A tryptophan on a helix of a Bacillaceae phycobilisome protein lies at the heart of the site studied here, with loops from both chains of an antibody Fv gathered around it. Every structure and binding outcome below is predicted, not measured.

Target: MIDIGKKYEEVISRSVKEIFVKYPELDEKFGERGRQKCYEDNVYHFQYLETSAGLGSAKVFTDYALWLNSVLVSRGMSTDHLIDNFRSIITALEAHPEVENGDKFTDHLHQAIYALEESDGTEEVDRPSL

Starting Fv: VH: QVQLVESGAEVKKPGSSVKVSCKASGGTLGISIISWVRQAPGQGPEWMGGIIPPYDLAKYAPKFQGRVTITADDFAGTVYMELSSLRSEDTAMYYCAKGTFFPPLKGLSVWGKGTTVTVSS VL: QSVLTQPPSVSAAPGQKVTISCSGSSSDIGGNSVSWYQQLPGTAPKLLIYDDSKRPSGIPDRFSGSKSGTSATLGITGLQTGDEADYYCGTVDKILYIDTVFGGGTKLTVL

Here is the predicted structure of the unmutated complex.
């Protein structure tokens, strides 16, 4: 199987670095474990970007993004953190034109950001279950 | 294709606890949703709770809230279920089962073979 | 507390059609994704239908699912003796795909 983390290592590392520059309080709150989790999340982002590009539809990635936002908000993260992660990937892809399908990835990332902004990312996650 | 293997059968006394493991192997589909489901003799399946291992996000059925704890060791690819204050009614087959985000099956598509927990004095 | 109600048993002859119902509240059935499971004797349950009406790969089209308001239905046509099993409906939430409820089950006998 393709090791997504190795294949996109430079783009992922750049994106994670930019996230912690913008949100240094995440480093203080979560430390090295938080950095490792952020890296793992970016590996997942690229797994679904590859799948979405291979299928020729942004829907796979945008559905993933909306679902993941619900998970992260349940864990106390804001939707802005996820949106900024995707923006960081877009910026990193611009610096790495050698990445195959980088234009498709960028298009799908923009569609996911749009979907997240439409879903009102400040909503509280604590809902009563039935 | 992912496979799930529960730890071996256990015999326990009332009032004690049991911890059952579920190890995933044979492939990866990114993010997994792992549920624990039990089935007492002659009864239907009963969902106890589930977890999204990379995010340590666990949910529990109301009947088991306070007695069950589901945790994950994401590096080991293993999920644990601990049931405390055991009673004879907890004698059952215990399954781990996997839901898949992609393709979004919205159901439990992969099941372990199950493991028996017997509670007797 | 959520409750999904199924008939305890149904029966029909080989080649016939049966339906198995699953009843609940509108929030239990209408608000969630409905799944169906087949359990052959001595085995773990097997997913037959997900997301109300979709079939996983390898499930023949003589198995069908539908949902309306407070009820869901599993349809089985062209019955075979190998279809003799317990059948369970289940629901899963549409947000996180984690909160699950099962019905009490229906024993199908093929006579």
């Amino acid at each position: 199987m393709i090791d997504i983390g190795k294949k996109y290592e430079e783009v992922i590392s750049r994106s994670v670095k930019e996230i912690f520059v913008k949100y240094p309080e995440l480093d203080e709150k979560f430390g090295e474990r938080g950095r490792q989790k952020c890296y793992e999340d970016n590996v997942y982002h690229f797994q679904y970007l590859e799948t979405s590009a291979g299928l020729g539809s942004a829907k796979v990635f945008t559905d993933y993004a909306l679902w993941l936002n619900s998970v992260l908000v349940s864990r106390g993260m804001s939707t802005d953190h996820l949106i900024d992660n995707f923006r960081s990937i877009i910026t990193a892809l611009e610096a790495h034109p050698e990445v195959e399908n980088g234009d498709k990835f960028t298009d799908h990332l923009h569609q996911a950001i749009y979907a997240l902004e439409e879903s009102d990312g400040t909503e509280e996650v604590d809902r009563p279950s039935l | 294709q992912v496979q799930l293997v529960e730890s071996g059968a256990e015999v326990k006394k009332p009032g004690s606890s049991v911890k059952v493991s579920c190890k995933a192997s044979g492939g990866t589909l990114g993010i997994s949703i792992i549920s624990w489901v039990r089935q007492a003799p002659g009864q239907g399946p009963e969902w106890m709770g589930g977890i999204i291992p990379p995010y340590d996000l666990a949910k529990y059925a109301p009947k088991f809230q306070g007695r069950v704890t589901i945790t994950a060791d994401d590096f080991a690819g293993t999920v644990y279920m601990e049931l405390s204050s055991l009673r004879s009614e907890d004698t059952a087959m215990y399954y781990c089962a996997k839901g898949t985000f992609f393709p979004p099956l919205k159901g439990l598509s992969v099941w372990g073979k199950g493991t028996t927990v017997t509670v007797s004095s | 507390q959520s409750v999904l109600t199924q008939p305890p048993s149904v029966s029909a002859a080989p080649g016939q059609k049966v339906t198995i119902s699953c009843s609940g509240s509108s929030s239990d059935i209408g608000g969630n994704s409905v799944s169906w499971y087949q359990q052959l004797p001595g085995t773990a349950p097997k997913l037959l239908i997900y997301d109300d009406s979709k079939r996983p790969s390898g499930i023949p089209d003589r198995f069908s699912g539908s949902k309306s308001g407070t009820s869901a239905t599993l349809g089985i046509t062209g019955l075979q003796t190998g279809d003799e099993a317990d059948y369970y409906c289940g629901t899963v939430d549409k947000i996180l795909y984690i909160d699950t409820v099962f019905g009490g089950g229906t024993k199908l006998t093929v006579l």

Binder residues carry H: or L: for the heavy or light chain, each numbered sequentially; target residues have no prefix. Each trial alters the parent, the best design so far.

Trial 1 swaps P to V at position H:54 and Y to S at H:55, in CDR-H2. The proline contacts K37 and Y44; the tyrosine lies against L68, V71 and L72 and hydrogen-bonds to D41 and R75. The mutant should bind far less avidly than the parent. No reliable pose emerges, perhaps because serine cannot cover that hydrophobic patch.

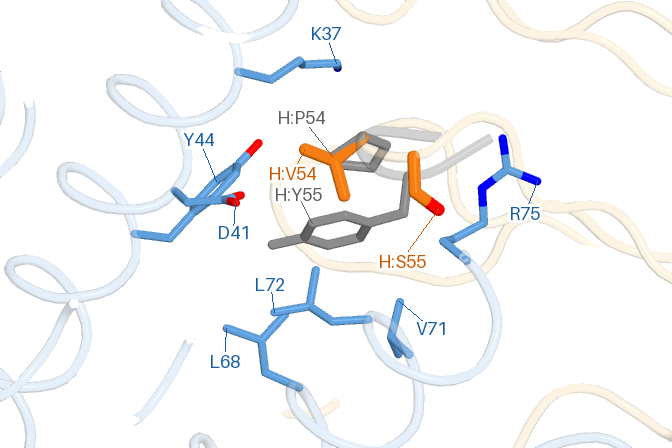
The H:54 and H:55 swaps on the parent's pose near Y44 and V71, with old side chains gray, new ones orange and target residues blue. Here and below, any dashes link polar atoms that lie close in one sampled model; a bond that most other predictions lack is treated as absent in the text.

Trial 2 swaps I to K at position H:31 in CDR-H1 and D to P at H:56. The isoleucine rests on Y44 and W67; the aspartate grazes R75. The modelled complex seems much more loosely bound. The Fv docks differently, with lysine only brushing D63, W67 and D126. A charge plausibly suits this aromatic surface poorly, though proline may also distort CDR-H2.

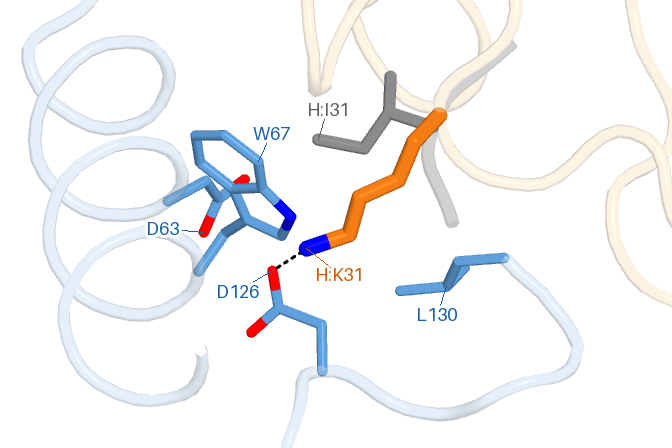
I to K at H:31 near D63, W67 and D126, with the parent laid onto the variant's pose.

Trial 3 swaps P to N at position H:54, beside K37 and Y44, and L to D at L:96, where the CDR-L3 leucine covers S70 and V71 and its backbone bonds to W67. The variant is predicted to bind more weakly than the parent. The pose shifts, and although asparagine hydrogen-bonds to Y44, aspartate hardly reaches W67. Uncovering V71 may be the cost.

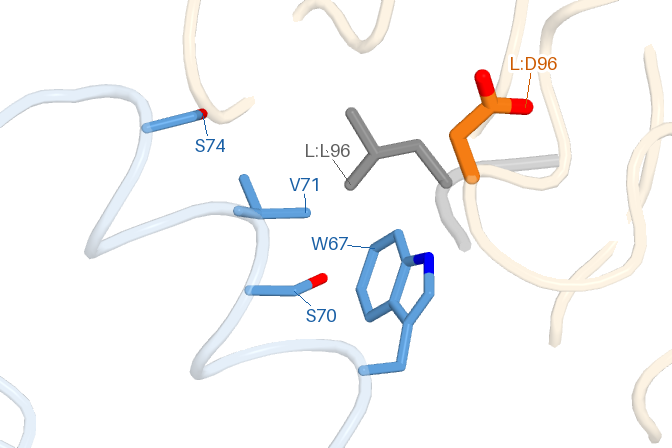
L to D at L:96 beside W67, S70 and V71.

Trial 4 swaps F to M at position H:101 in CDR-H3 and L to N at L:96. The phenylalanine nestles among Y48, D63, Y64 and W67; the leucine meets S70 and V71. The swaps are expected to make a poorer binder. In a different pose, methionine makes just a backbone bond to Y48, and asparagine meets target L55. Either original side chain may help fix the orientation.

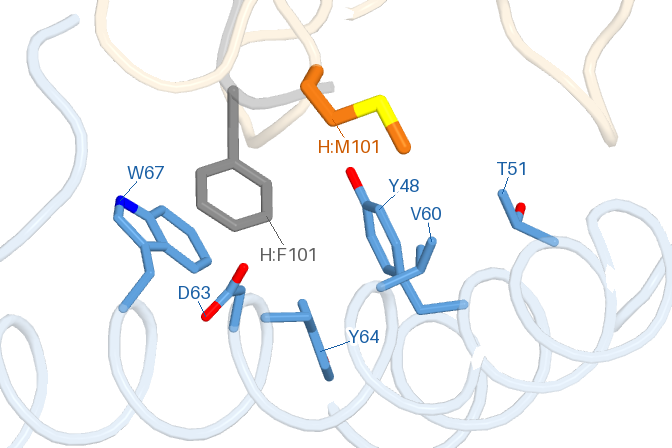
F to M at H:101 with Y48, Y64 and W67.

Trial 5 swaps G to L at position H:30, which skims Y44, and S to W at L:27, which has no lasting contact. The computed bond with the target is weaker than the parent's. Leucine reaches Q47 and Y48 while H:F101 loses Y48, suggesting that one contact displaces another.

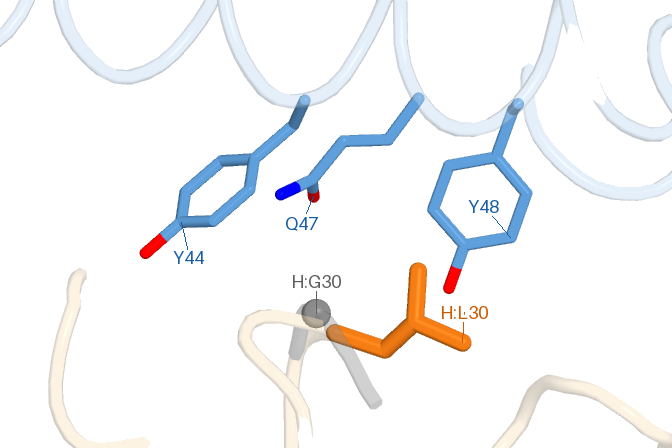
G to L at H:30 beside Y44, Q47 and Y48.

Trial 6 swaps F to Y at position H:101, among Y48, D63, Y64 and W67, and L to P at H:105, off the interface. This mutant should bind far less avidly. With no dependable pose, contacts cannot say whether the hydroxyl or proline's constraint on CDR-H3 is responsible.

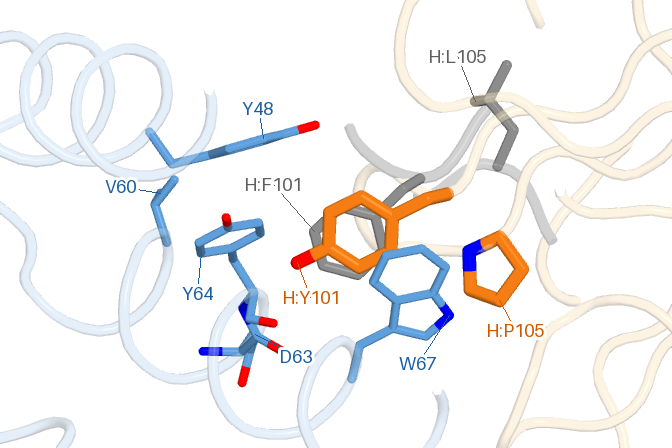
The H:101 and H:105 swaps with Y48, Y64 and W67.

Trial 7 pairs the same F to Y at position H:101 with L to S at H:29, where leucine makes no steady contact. The modelled complex seems more tightly bound, and this variant becomes the parent. Tyrosine keeps the aromatic packing, serine grazes Q47, and new backbone hydrogen bonds link H:G30 to Q47 and both H:I31 and H:Y101 to Y48. CDR-H1 may settle closer, though neither swap alone can be credited. Proline now looks the likelier problem in trial 6.

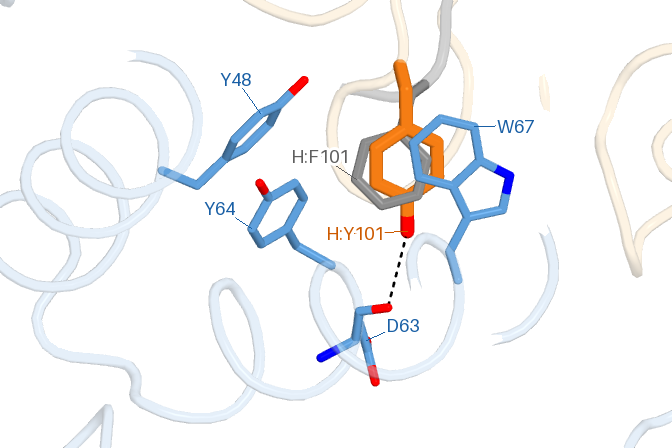
F to Y at H:101 among Y48, D63, Y64 and W67.

Trial 8 swaps T to S at position H:28 and G to Y at H:30. Threonine brushes Q47, to which the glycine backbone bonds. Against the parent, the variant is predicted to bind tighter, and both swaps carry forward. H:S28 merely skims M1, but tyrosine lies on Q47 and Y48 and hydrogen-bonds to T51, while H:S29 closes on Q47. Reaching T51 may distinguish tyrosine from the earlier leucine, although the parent also differs.

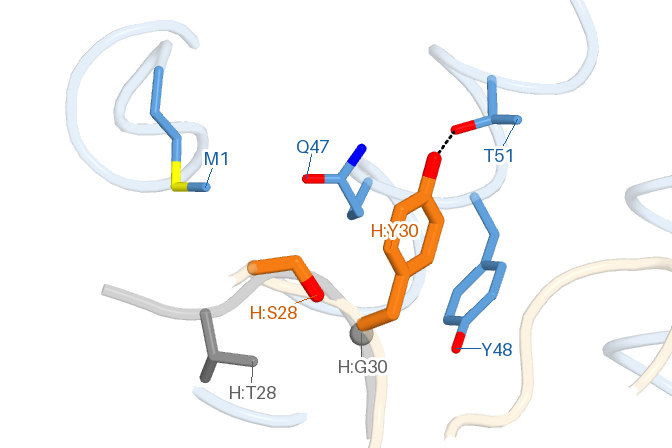
The H:28 and H:30 swaps with M1, Q47, Y48 and T51.

Trial 9 swaps I to S at position H:52, which touches W67 and V71, and Y to H at H:55, which covers L68, V71 and L72. The pair is expected to make a much poorer binder. No trustworthy pose results; smaller, more polar side chains probably match this greasy surface badly.

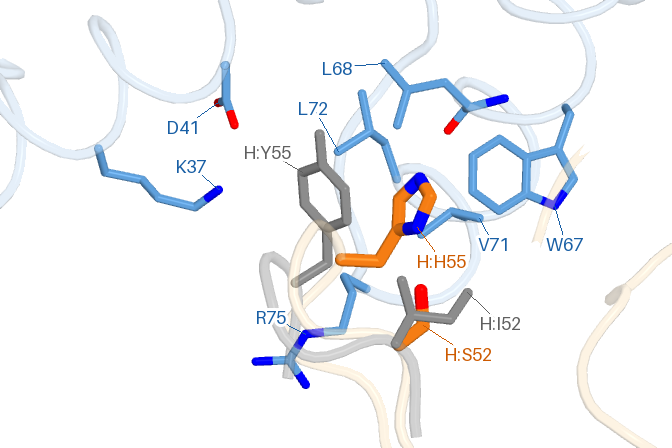
The H:52 and H:55 swaps on the parent's pose near W67, L68, V71 and L72.

Trial 10 swaps Y to G at position H:30, removing the ring beside Q47, Y48 and T51, and T to S at L:100, outside the interface. The computed bond is weaker than the parent's. Glycine regains its backbone bond to Q47, but H:S29 loses its packing there and H:Y101 its bond to Y48. Since L:S100 also lacks steady contact, the missing tyrosine is the likelier cause.

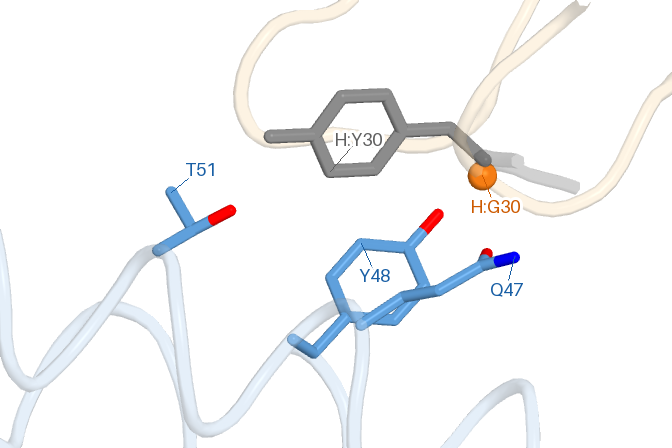
Y to G at H:30 beside Q47, Y48 and T51.

Trial 11 swaps I to W at position H:31, set among Y44, Y48 and W67, and I to V at L:95, which grazes W67. The mutant should bind much less avidly. It cannot be placed with confidence; tryptophan may be too bulky for the space between the target's rings.

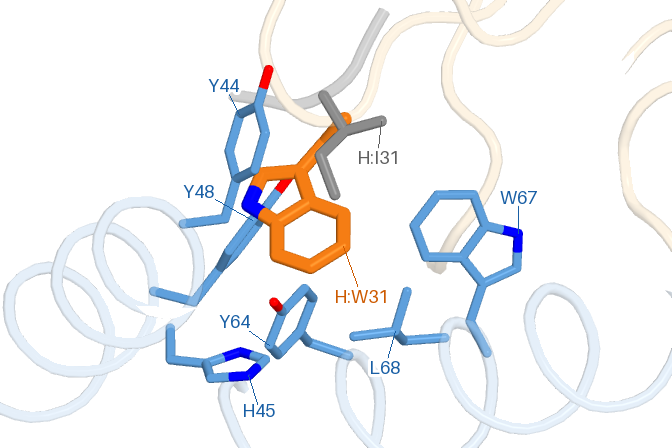
I to W at H:31 on the parent's pose among Y44, Y48 and W67.

Trial 12 swaps P to S at position H:54, beside K37 and Y44, and Y to L at H:101, whose tyrosine meets Y48, Y64 and W67 and bonds to the D63 backbone. The modelled complex seems more loosely bound. Serine adds a hydrogen bond to Y44, but leucine retains only W67. The lost ring probably outweighs that gain and fresh packing by H:F102.

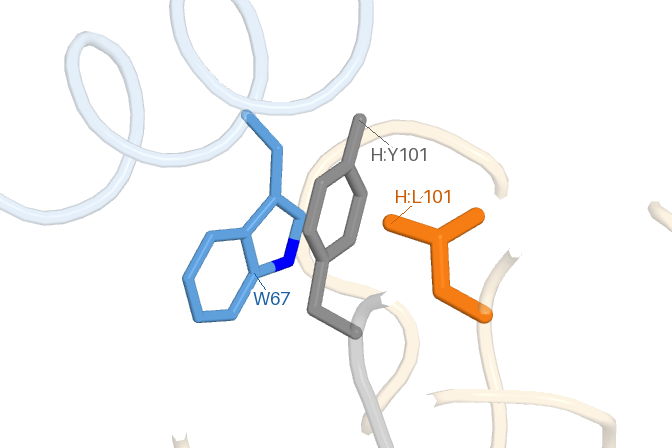
Y to L at H:101 beside W67, with the parent laid onto the variant's pose.

Trial 13 swaps Y to T at position H:30, against Q47, Y48 and T51, and L to F at H:57, against V71, S74 and R75. The variant is predicted to bind far more weakly. Phenylalanine keeps leucine's partners, whereas threonine only skims Y44 and Y48. That points toward H:30, though crowding at H:57 remains possible.

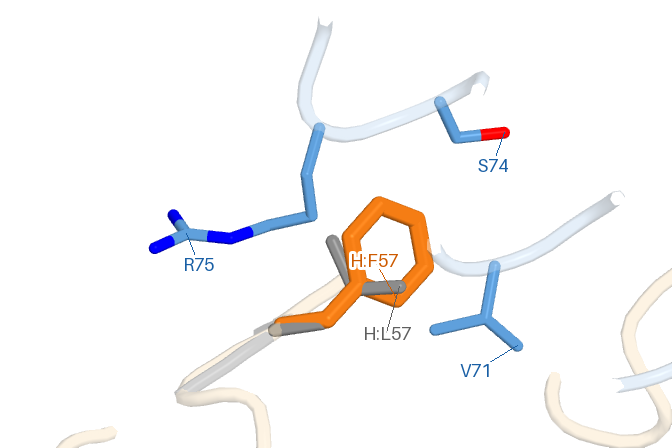
L to F at H:57 beside V71, S74 and R75.

Trial 14 swaps Y to G at position H:30 and Y to F at H:101, removing the hydroxyls that reach toward T51 and D63. Together they are expected to make a much poorer binder. Glycine makes only glancing contact, and phenylalanine touches D63, Y64 and W67 without hydrogen bonds. The drop exceeds that of trial 10, suggesting that the H:101 hydroxyl contributes.

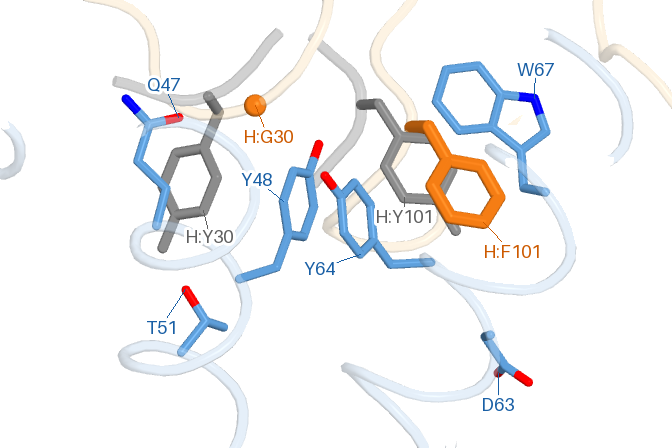
The H:30 and H:101 swaps with Y48, T51, D63 and W67.

Trial 15 swaps I to T at position H:33, which brushes W67, and Y to P at L:97, which leans on it. The computed bond is far weaker than the parent's. Proline still meets W67, but threonine does not; H:I52 loses its packing there, and L:L96 its backbone bond. Proline may reshape CDR-L3 and loosen the enclosure around the tryptophan.

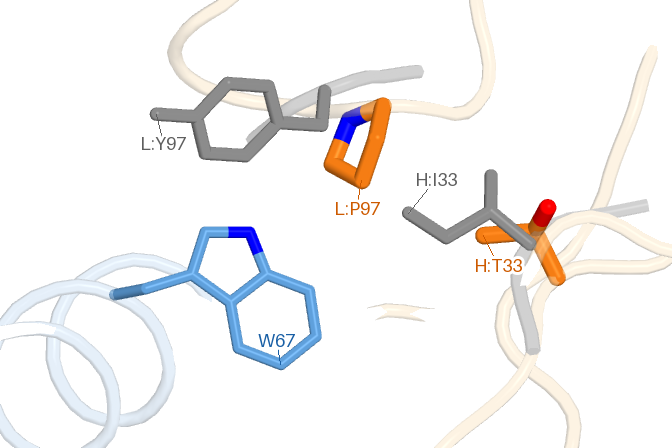
The H:33 and L:97 swaps around W67.

Trial 16 swaps I to L at position H:31 and Y to F at H:101, both in contact with Y48 and W67. The mutant should bind far less avidly. No convincing pose is available to explain this, but even modest changes in branching and hydrogen bonding may disturb a close fit.

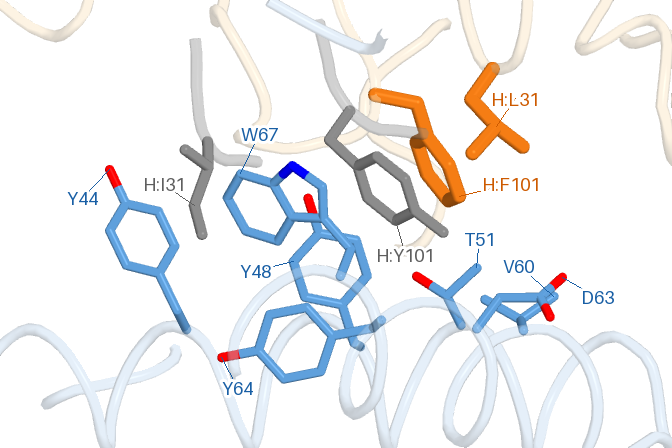
The H:31 and H:101 swaps on the parent's pose near Y44, Y48 and W67.

Trial 17 swaps Y to N at position H:55, over L68, V71 and L72, and D to G at H:56, which skims R75. The modelled complex seems much more loosely bound. Its pose is uncertain; asparagine probably leaves the patch uncovered, and glycine may slacken the loop.

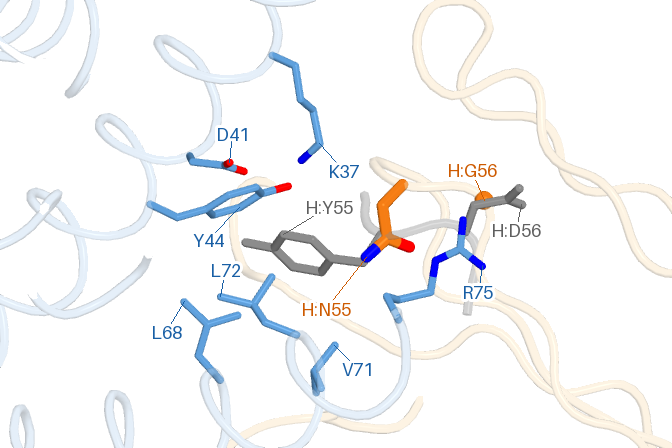
The H:55 and H:56 swaps on the parent's pose near L68, V71, L72 and R75.

The best design comes from trial 8 and carries H:S28, H:S29, H:Y30 and H:Y101. It is predicted to bind far better than the starting Fv, with a confidently modelled interface.

Final Fv: VH: QVQLVESGAEVKKPGSSVKVSCKASGGSSYISIISWVRQAPGQGPEWMGGIIPPYDLAKYAPKFQGRVTITADDFAGTVYMELSSLRSEDTAMYYCAKGTYFPPLKGLSVWGKGTTVTVSS VL: QSVLTQPPSVSAAPGQKVTISCSGSSSDIGGNSVSWYQQLPGTAPKLLIYDDSKRPSGIPDRFSGSKSGTSATLGITGLQTGDEADYYCGTVDKILYIDTVFGGGTKLTVL

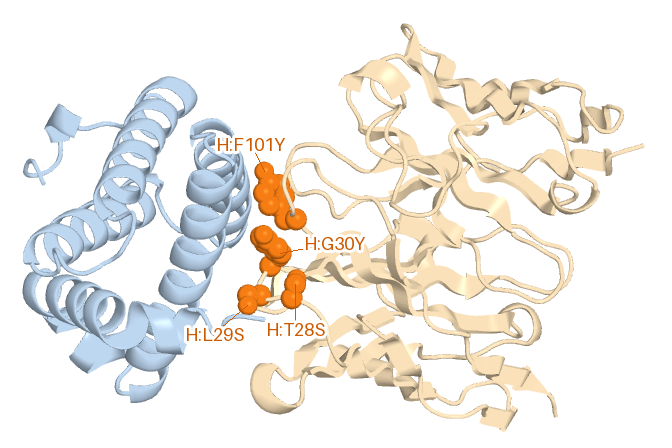
The final complex, with the target pale blue, the binder pale orange and side chains changed from the start as orange spheres.

The predictions favor a binder that surrounds W67 and its aromatic neighbors, using isoleucine at H:31 and H:52, leucine at L:96 and tyrosine at L:97. They favor tyrosine at H:30 and H:101, where rings pack against Y48 and hydroxyls can reach T51 and the D63 backbone, alongside a small polar H:S29 at Q47. The hydrophobic patch around V71 appears best covered by H:Y55 and H:L57, with proline retained at H:54.

Because the swaps come in pairs, each individual preference is an inference. Within that limit, the predictions argue against charge, bulk or altered branching at H:31, smaller polar residues at H:52, H:55 or L:96, loss of the rings at H:30 or H:101, and new prolines in the binding loops.